# Shaping a minibinder for a PTS sugar transporter subunit

Our target is PTS sugar transporter subunit IIA, from Coriobacteriales.

Target sequence: MPGRAGEKGEVVAVTTFRVSPEDALLGLKASSEEEVIHQLCEHLTAQKTIVPGYEESLLEREDNYPTGLELGEICAAIPHTDPQYARATKLVVATLANPVAWKNMEDPDEQVQVSVVVLSLFDKPEKQIDAFQKIMGVIQDQDTLKKALNASNVDEVVDIFN

Starting binder: MSEESRRRVEEYRKKYNLKILRRMLLLAYQNLPELLEEAKKRIKRGDYDKDFFDLVGKLAVEFYEMAVARKLEDEKERAEKYHN

Backbone model:
């Protein structure tokens, strides 16, 4: 039973979105959504979890399908793009030192002031809905968002999103 | 609708508020064209990989169940507004 790798929930966990401590980025400083996205892509590039073209694809998708969410006092964005440039499945969570303007998903002519960014990286299309369900389950609660934004260490963010 | 689907609809209603249900539907709708285009390519070349087409079916059912959940929450809110 124990010790047979790849036969149980451990294989499912490999296909499940999760946040590792190195993927919780606290107090990120940026003045625009492009700058936020660039810094997240630099992080992913250093990890070798994306290949060239990812950032351009992510920016283009954000232009066409913005992900800023009006959630109340604290707002979030959930950037994501096609799996062809991804080499891993995971979440990257960033809290922003200052709110950054992001186009509203439901009304692209309006902006929301985003303080929490949850990037979903997936290397297969079948994982999209599971990622969105997990992310939405977490960010729909303002008290949960306040805890994430006010986190003093990465383990607090990891606990919130896992 | 099956008992299993009714159960999942109630789970969606319990877990997500109306505003979040709408956003999940919008996200699924925005990603649907890419999945349908891939399905079309696989059908054309005779590639009926079970895992991929099971995903397409799962997404269609989940889409429907979330829409029913949203509809029921809309009806509940209208009923509550009328009585308040």
């Amino acid at each position: 039973m124990p010790g047979r790798a790849g036969e149980k929930g451990e294989v499912v966990a490999v296909t499940t979105f999760r946040v590792s401590p190195e993927d919780a980025l606290l107090g990120l400083k940026a003045s625009s959504e492009e700058e936020v996205i660039h810094q997240l892509c630099e992080h992913l590039t250093a990890q070798k979890t994306i290949v060239p073209g990812y950032e351009e694809s992510l920016l283009e998708r954000e232009d066409n399908y913005p992900t800023g969410l009006e959630l109340g006092e604290i707002c979030a964005a959930i950037p994501h793009t096609d799996p062809q440039y991804a080499r891993a499945t995971k979440l990257v969570v960033a809290t922003l030192a200052n709110p950054v303007a992001w186009k509203n998903m439901e009304d692209p002519d309006e902006q929301v002031q985003v303080s929490v960014v949850v990037l979903s990286l997936f290397d297969k299309p079948e994982k999209q809905i599971d990622a969105f369900q997990k992310i939405m389950g977490v960010i729909q609660d303002q008290d949960t968002l306040k805890k994430a934004l006010n986190a003093s260490n990465v383990d607090e963010v990891v606990d919130i999103f896992n | 609708m099956s008992e299993e689907s009714r159960r999942r609809v109630e789970e969606y209603r319990k877990k997500y508020n109306l505003k979040i249900l709408r956003r999940m539907l919008l996200l699924a709708y925005q990603n649907l064209p890419e999945l349908l285009e891939e399905a079309k390519k696989r059908i054309k070349r005779g590639d009926y990989d079970k895992d991929f087409f099971d995903l397409v079916g799962k997404l269609a059912v989940e889409f429907y169940e979330m829409a029913v959940a949203r509809k029921l929450e809309d009806e509940k809110e209208r009923a509550e507004k009328y009585h308040n």

Every verdict on binding here, like every structure, comes from computation rather than measurement.

## 1. E62Y

We begin in the binder's third helix, changing Glu62 to tyrosine. The starting binder can't be placed reliably, so we don't know what the glutamate touches.

E62Y is a predicted gain for binding, and becomes the baseline. Tyr62 rests against the target's Ile129 and Gln133, where a ring probably covers the nonpolar isoleucine better than a carboxylate could.

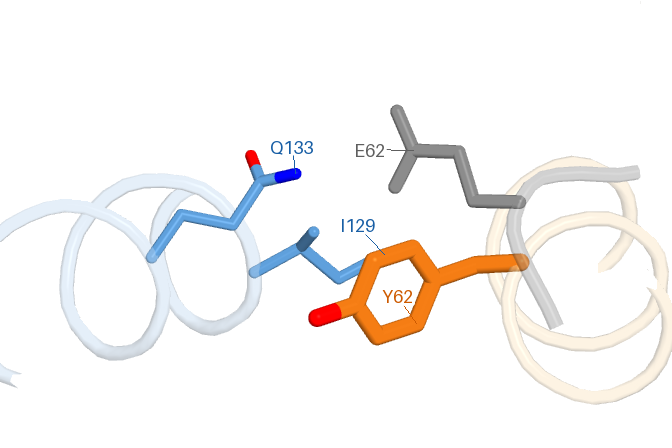
E62Y beside target Ile129 and Gln133, with the old side chain gray, the new one orange and target residues blue. Dashes in these pictures mark polar contacts in a single prediction; the description keeps to bonds found in a majority of the models.

## 2. A67F

Further along that helix, Ala67, which has no consistent contact with the target, becomes phenylalanine.

Given A67F, we would expect diminished binding, so alanine stays. The binder no longer finds a convincing position. Contacts don't explain this, though the ring may crowd the binder's own fold.

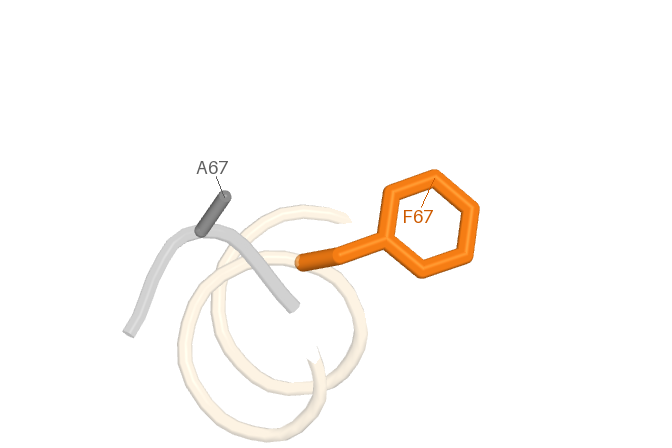
A67F, with no target residue near enough to draw.

## 3. K19F

Now try phenylalanine in the second helix, replacing Lys19, which hydrogen-bonds to the backbone of the target's Glu70.

Against the target, K19F makes for a worse predicted binder, and we keep lysine. No dependable pose emerges, perhaps because a phenyl ring cannot donate that hydrogen bond.

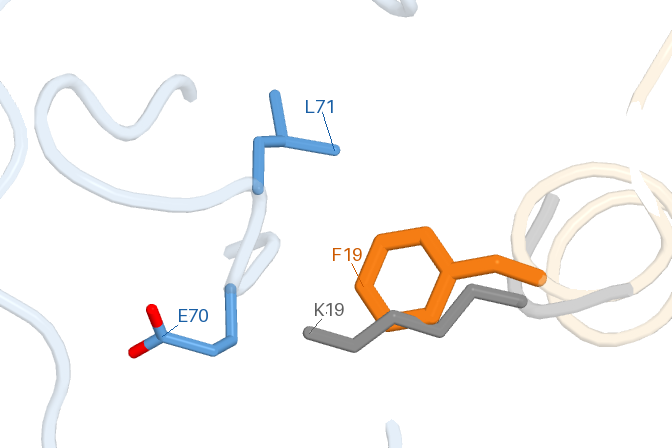
K19F near target Glu70 and Leu71.

## 4. L27F + E34L

This design changes two second-helix residues. Leu27 sits against the target's Ile78, Met105 and Phe132, while Glu34 forms a salt bridge with its Arg61.

L27F + E34L is roughly binding-neutral in the prediction, so the baseline stands. Phe27 meets target Gln128 and Phe132, Leu34 meets Tyr65, and the binder's Tyr12 gains a hydrogen bond to target Gln133. New contacts may offset the lost bridge, but we can't separate the two changes.

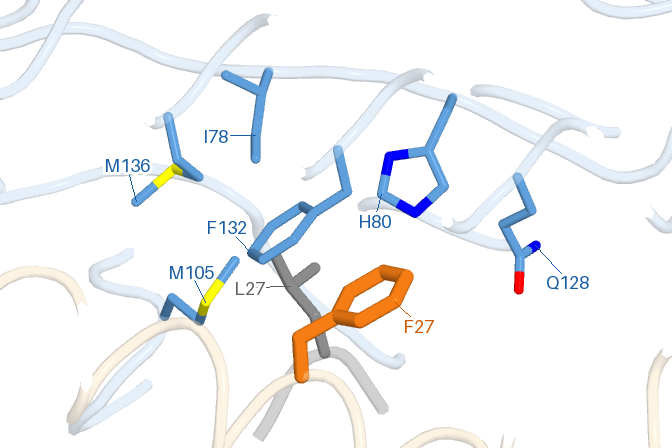
L27F among target Ile78, Met105, Gln128 and Phe132.

## 5. K15H

In the first helix, Lys15 hydrogen-bonds through its backbone to the target's Gln140. What happens with histidine?

Given K15H, the model expects weaker binding, and lysine stays. The binder's placement becomes uncertain. Histidine offers the same backbone, so the cause may lie elsewhere, perhaps in the loss of lysine's charge.

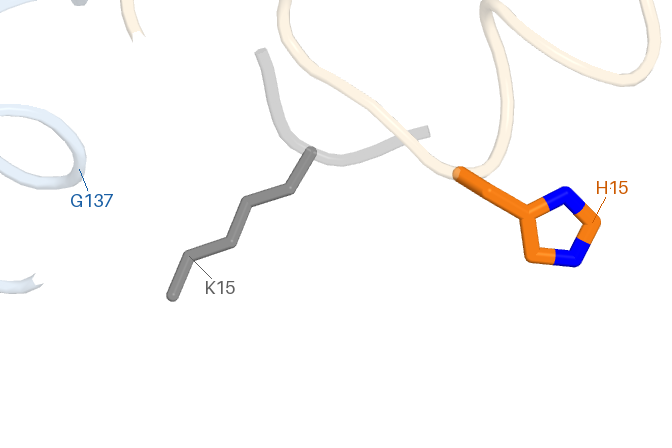
K15H laid onto the earlier design's pose, near target Gly137.

## 6. R23Y + N31Q

Back in the second helix, Arg23 lies against the target's Leu69, Met105 and Glu106, forming a salt bridge with Glu106 and a hydrogen bond to the Glu70 backbone. The binder's Asn31 hydrogen-bonds to target Arg61.

R23Y + N31Q makes for a better binder in the prediction, and both changes carry forward. Tyr23 gives up the salt bridge, keeps the other contacts and adds target Leu71. Gln31 hydrogen-bonds to target His80 and leans on Gln128. A ring may suit this leucine-bearing loop, and glutamine reaches further, but neither change earns the credit alone.

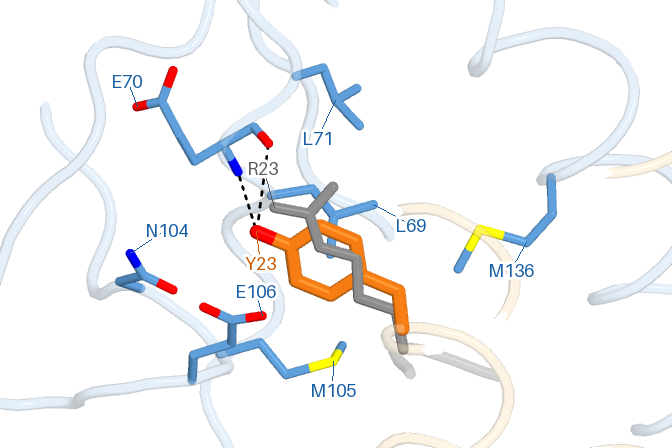
R23Y with target Leu69, Glu70, Leu71, Met105 and Glu106.

## 7. Y16T + L55K

Tyr16, in a binder loop, covers the target's Met136 and Gly137 and hydrogen-bonds to its Gln133 backbone. Leu55, in the third helix, touches target Pro125 and Glu126.

Y16T + L55K is a computed loss for binding, and we keep neither. Thr16 only grazes target Gln140. Lys55 forms a salt bridge with target Asp130 but leaves Pro125. Apparently that bridge can't repay the lost packing and hydrogen bonds.

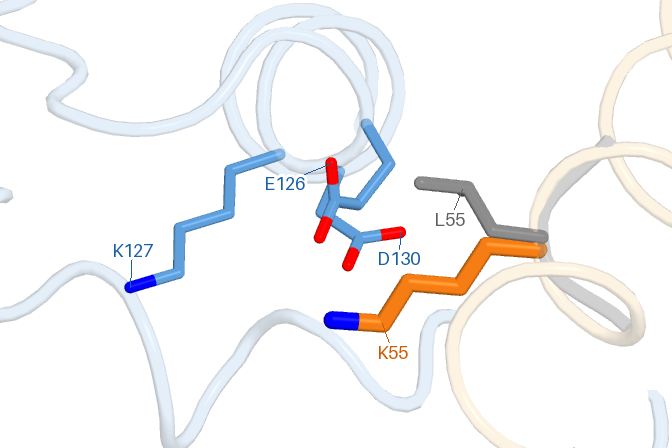
L55K near target Glu126, Lys127 and Asp130, with the old binder laid onto the new pose.

## 8. Y16L

Next, that same Tyr16, with its contacts to target Gln133, Met136 and Gly137, changes alone to leucine.

Given Y16L, we would expect greatly diminished binding, so tyrosine stays. Leu16 merely brushes target Gln140, and the binder's Asp49 ends up near the like-charged target Glu126. Since threonine also loses the original contacts, this position probably needs tyrosine's reach, ring and hydroxyl.

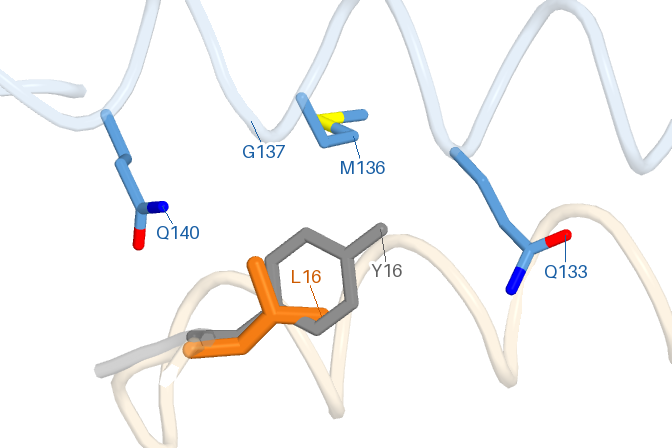
Y16L with target Gln133, Met136, Gly137 and Gln140.

## 9. Q30Y

Gln30, in the second helix, rests on the target's Tyr65. Here it becomes a tyrosine itself.

Against the target, Q30Y makes for an essentially unchanged binder in the model, so we keep glutamine. Tyr30 holds that contact and adds a hydrogen bond to the target's Met105 backbone. The bond may do little more than replace one with water.

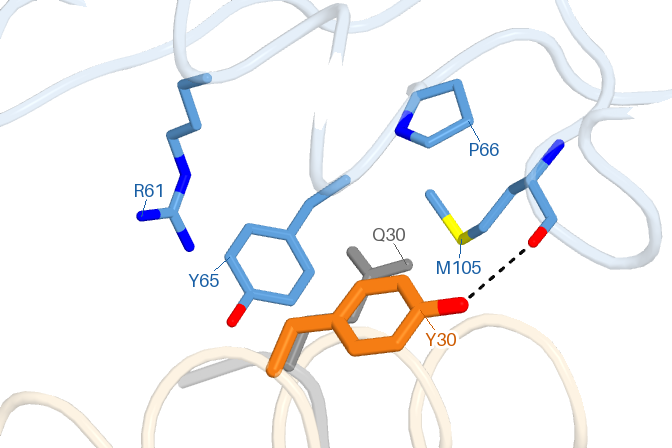
Q30Y beside target Arg61, Tyr65, Pro66 and Met105.

## 10. Y23W

Our Tyr23 touches the target's Leu69, Leu71, Met105 and Glu106, and bonds to its Glu70 backbone. Suppose it becomes tryptophan.

Y23W is predicted to be about binding-neutral, and tyrosine remains. Trp23 adds packing with target Glu70 and Met136 and a hydrogen bond to Glu106. Elsewhere, hydrogen bonds to target Gln140 and His80 disappear, so gains and losses plausibly cancel.

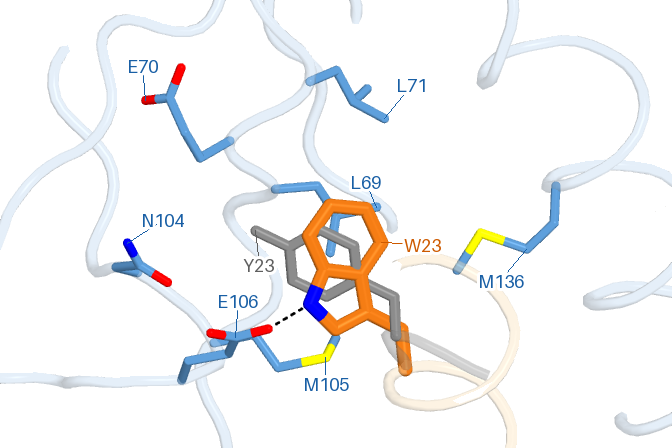
Y23W among target Leu69, Glu70, Leu71, Met105, Glu106 and Met136.

## 11. L26R

One turn along, Leu26, which lies against the target's Glu106, becomes arginine.

Given L26R, the model expects improved binding, and we have a new baseline. Arg26 stretches across target Met105 and Glu106, while several other contacts shift. A positive charge likely suits this acidic neighbor, although no salt bridge from Arg26 appears.

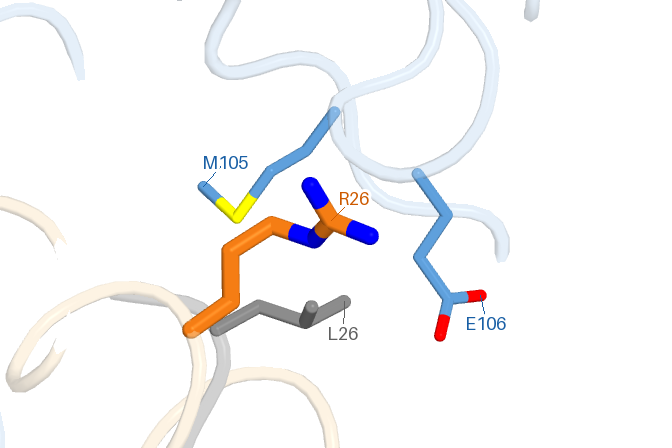
L26R beside target Met105 and Glu106.

## 12. M24E + L55F

Met24, in the second helix, contacts the target's Gln133 and Met136. Our Leu55, remember, sits on target Pro125 and Glu126.

M24E + L55F makes for a far worse predicted binder, and both changes are dropped. We get no trustworthy pose. Burying a charge beside methionine could be costly, and phenylalanine could be too bulky; either or both may be responsible.

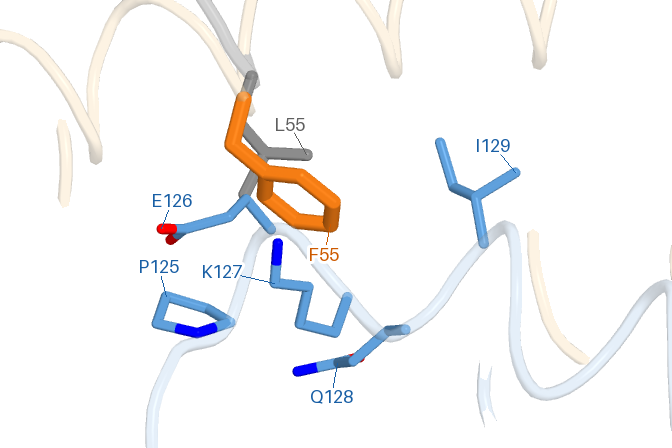
L55F laid onto the earlier design's pose, near target Pro125 through Ile129.

## 13. K15L

We return to Lys15 and its backbone bond to target Gln140, this time with leucine.

K15L is a modelled loss for binding, so the baseline holds. The backbone bond survives and salt bridges form elsewhere, but the third helix loses contacts with target Pro125, Ile129 and Gln133. Taken with histidine, this suggests that lysine's side chain helps position the binder indirectly.

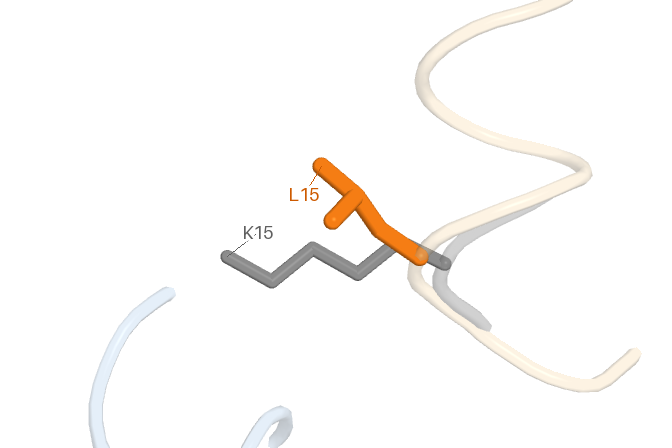
K15L, with no target residue close enough to show.

## 14. L59V

Leu59, in the third helix, presses on the target's Ile129. Valine shortens it by a carbon.

Given L59V, we would expect improved binding, and it joins the baseline. Val59 hardly reaches that isoleucine. Our Gln31 switches its hydrogen bond from target Gln128 to the Pro125 backbone, and our Asp51 no longer sits near target Glu126. A smaller residue may let the binder settle with less charge repulsion.

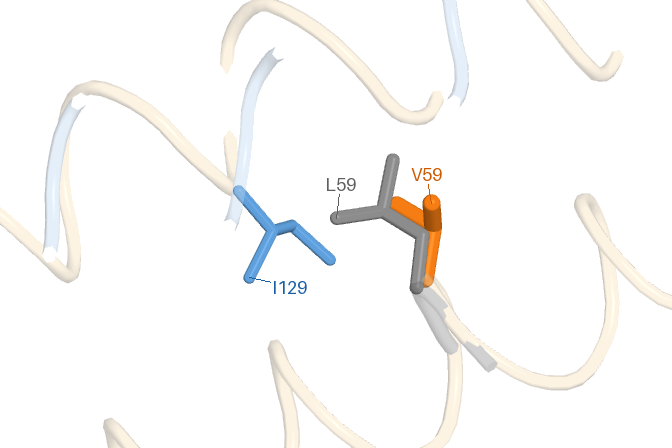
L59V next to target Ile129.

## 15. P33F

Pro33, in the second helix, makes no lasting target contact. It becomes phenylalanine.

Against the target, P33F makes for a better predicted binder, and we keep it. Phe33 has no regular partner either, though our Asn17 gains a hydrogen bond to target Gln140. Local contacts don't explain the result; removing proline may steady the helix.

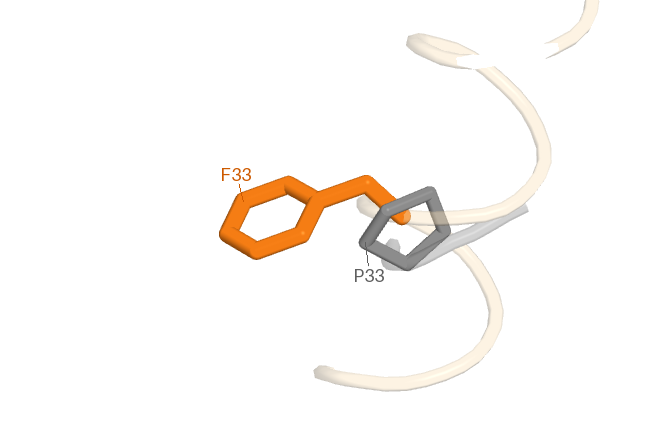
P33F, with no target residue within drawing range.

## What this target wants

The best design overall carries R23Y + L26R + N31Q + P33F + L59V + E62Y. It has a confidently modelled interface and is predicted to bind far better than the start.

Final binder: MSEESRRRVEEYRKKYNLKILRYMLRLAYQQLFELLEEAKKRIKRGDYDKDFFDLVGKVAVYFYEMAVARKLEDEKERAEKYHN

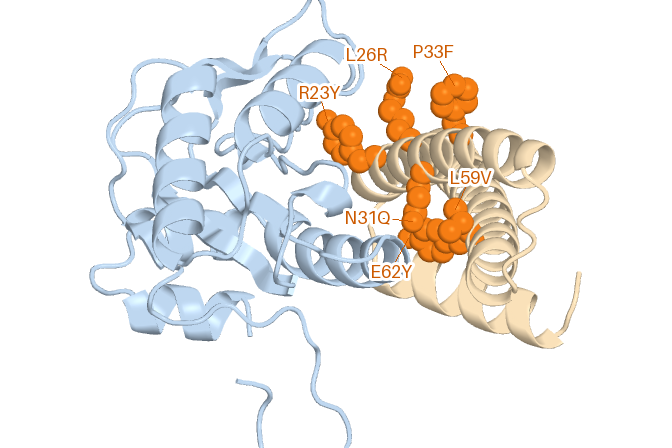
The whole final complex, target pale blue and binder pale orange, with side chains that differ from the start as orange spheres.

So what do the predictions favor? They favor binder tyrosines: Tyr16 over the target's Met136 and Gly137, Tyr62 on its Ile129, and Tyr23 by its Leu69 and Met105, where tryptophan does about as well. Nonpolar Ile20, Met24, Leu27 and Leu55 supply further packing from the binder.

Around that core, the favored design sets Arg22 and Arg26 beside target Glu106, Glu34 opposite target Arg61, and the amides Asn17 and Gln31 against target Gln140 and Pro125. The predictions also prefer valine to leucine at binder position 59, and phenylalanine to proline at 33.

They advise against shrinking the binder's Tyr16, replacing Lys15, putting phenylalanine at 19 or 67, or combining an acid at 24 with a ring at 55. And an added contact is no guarantee of better predicted binding, so always ask what the rest of the interface gives up for it.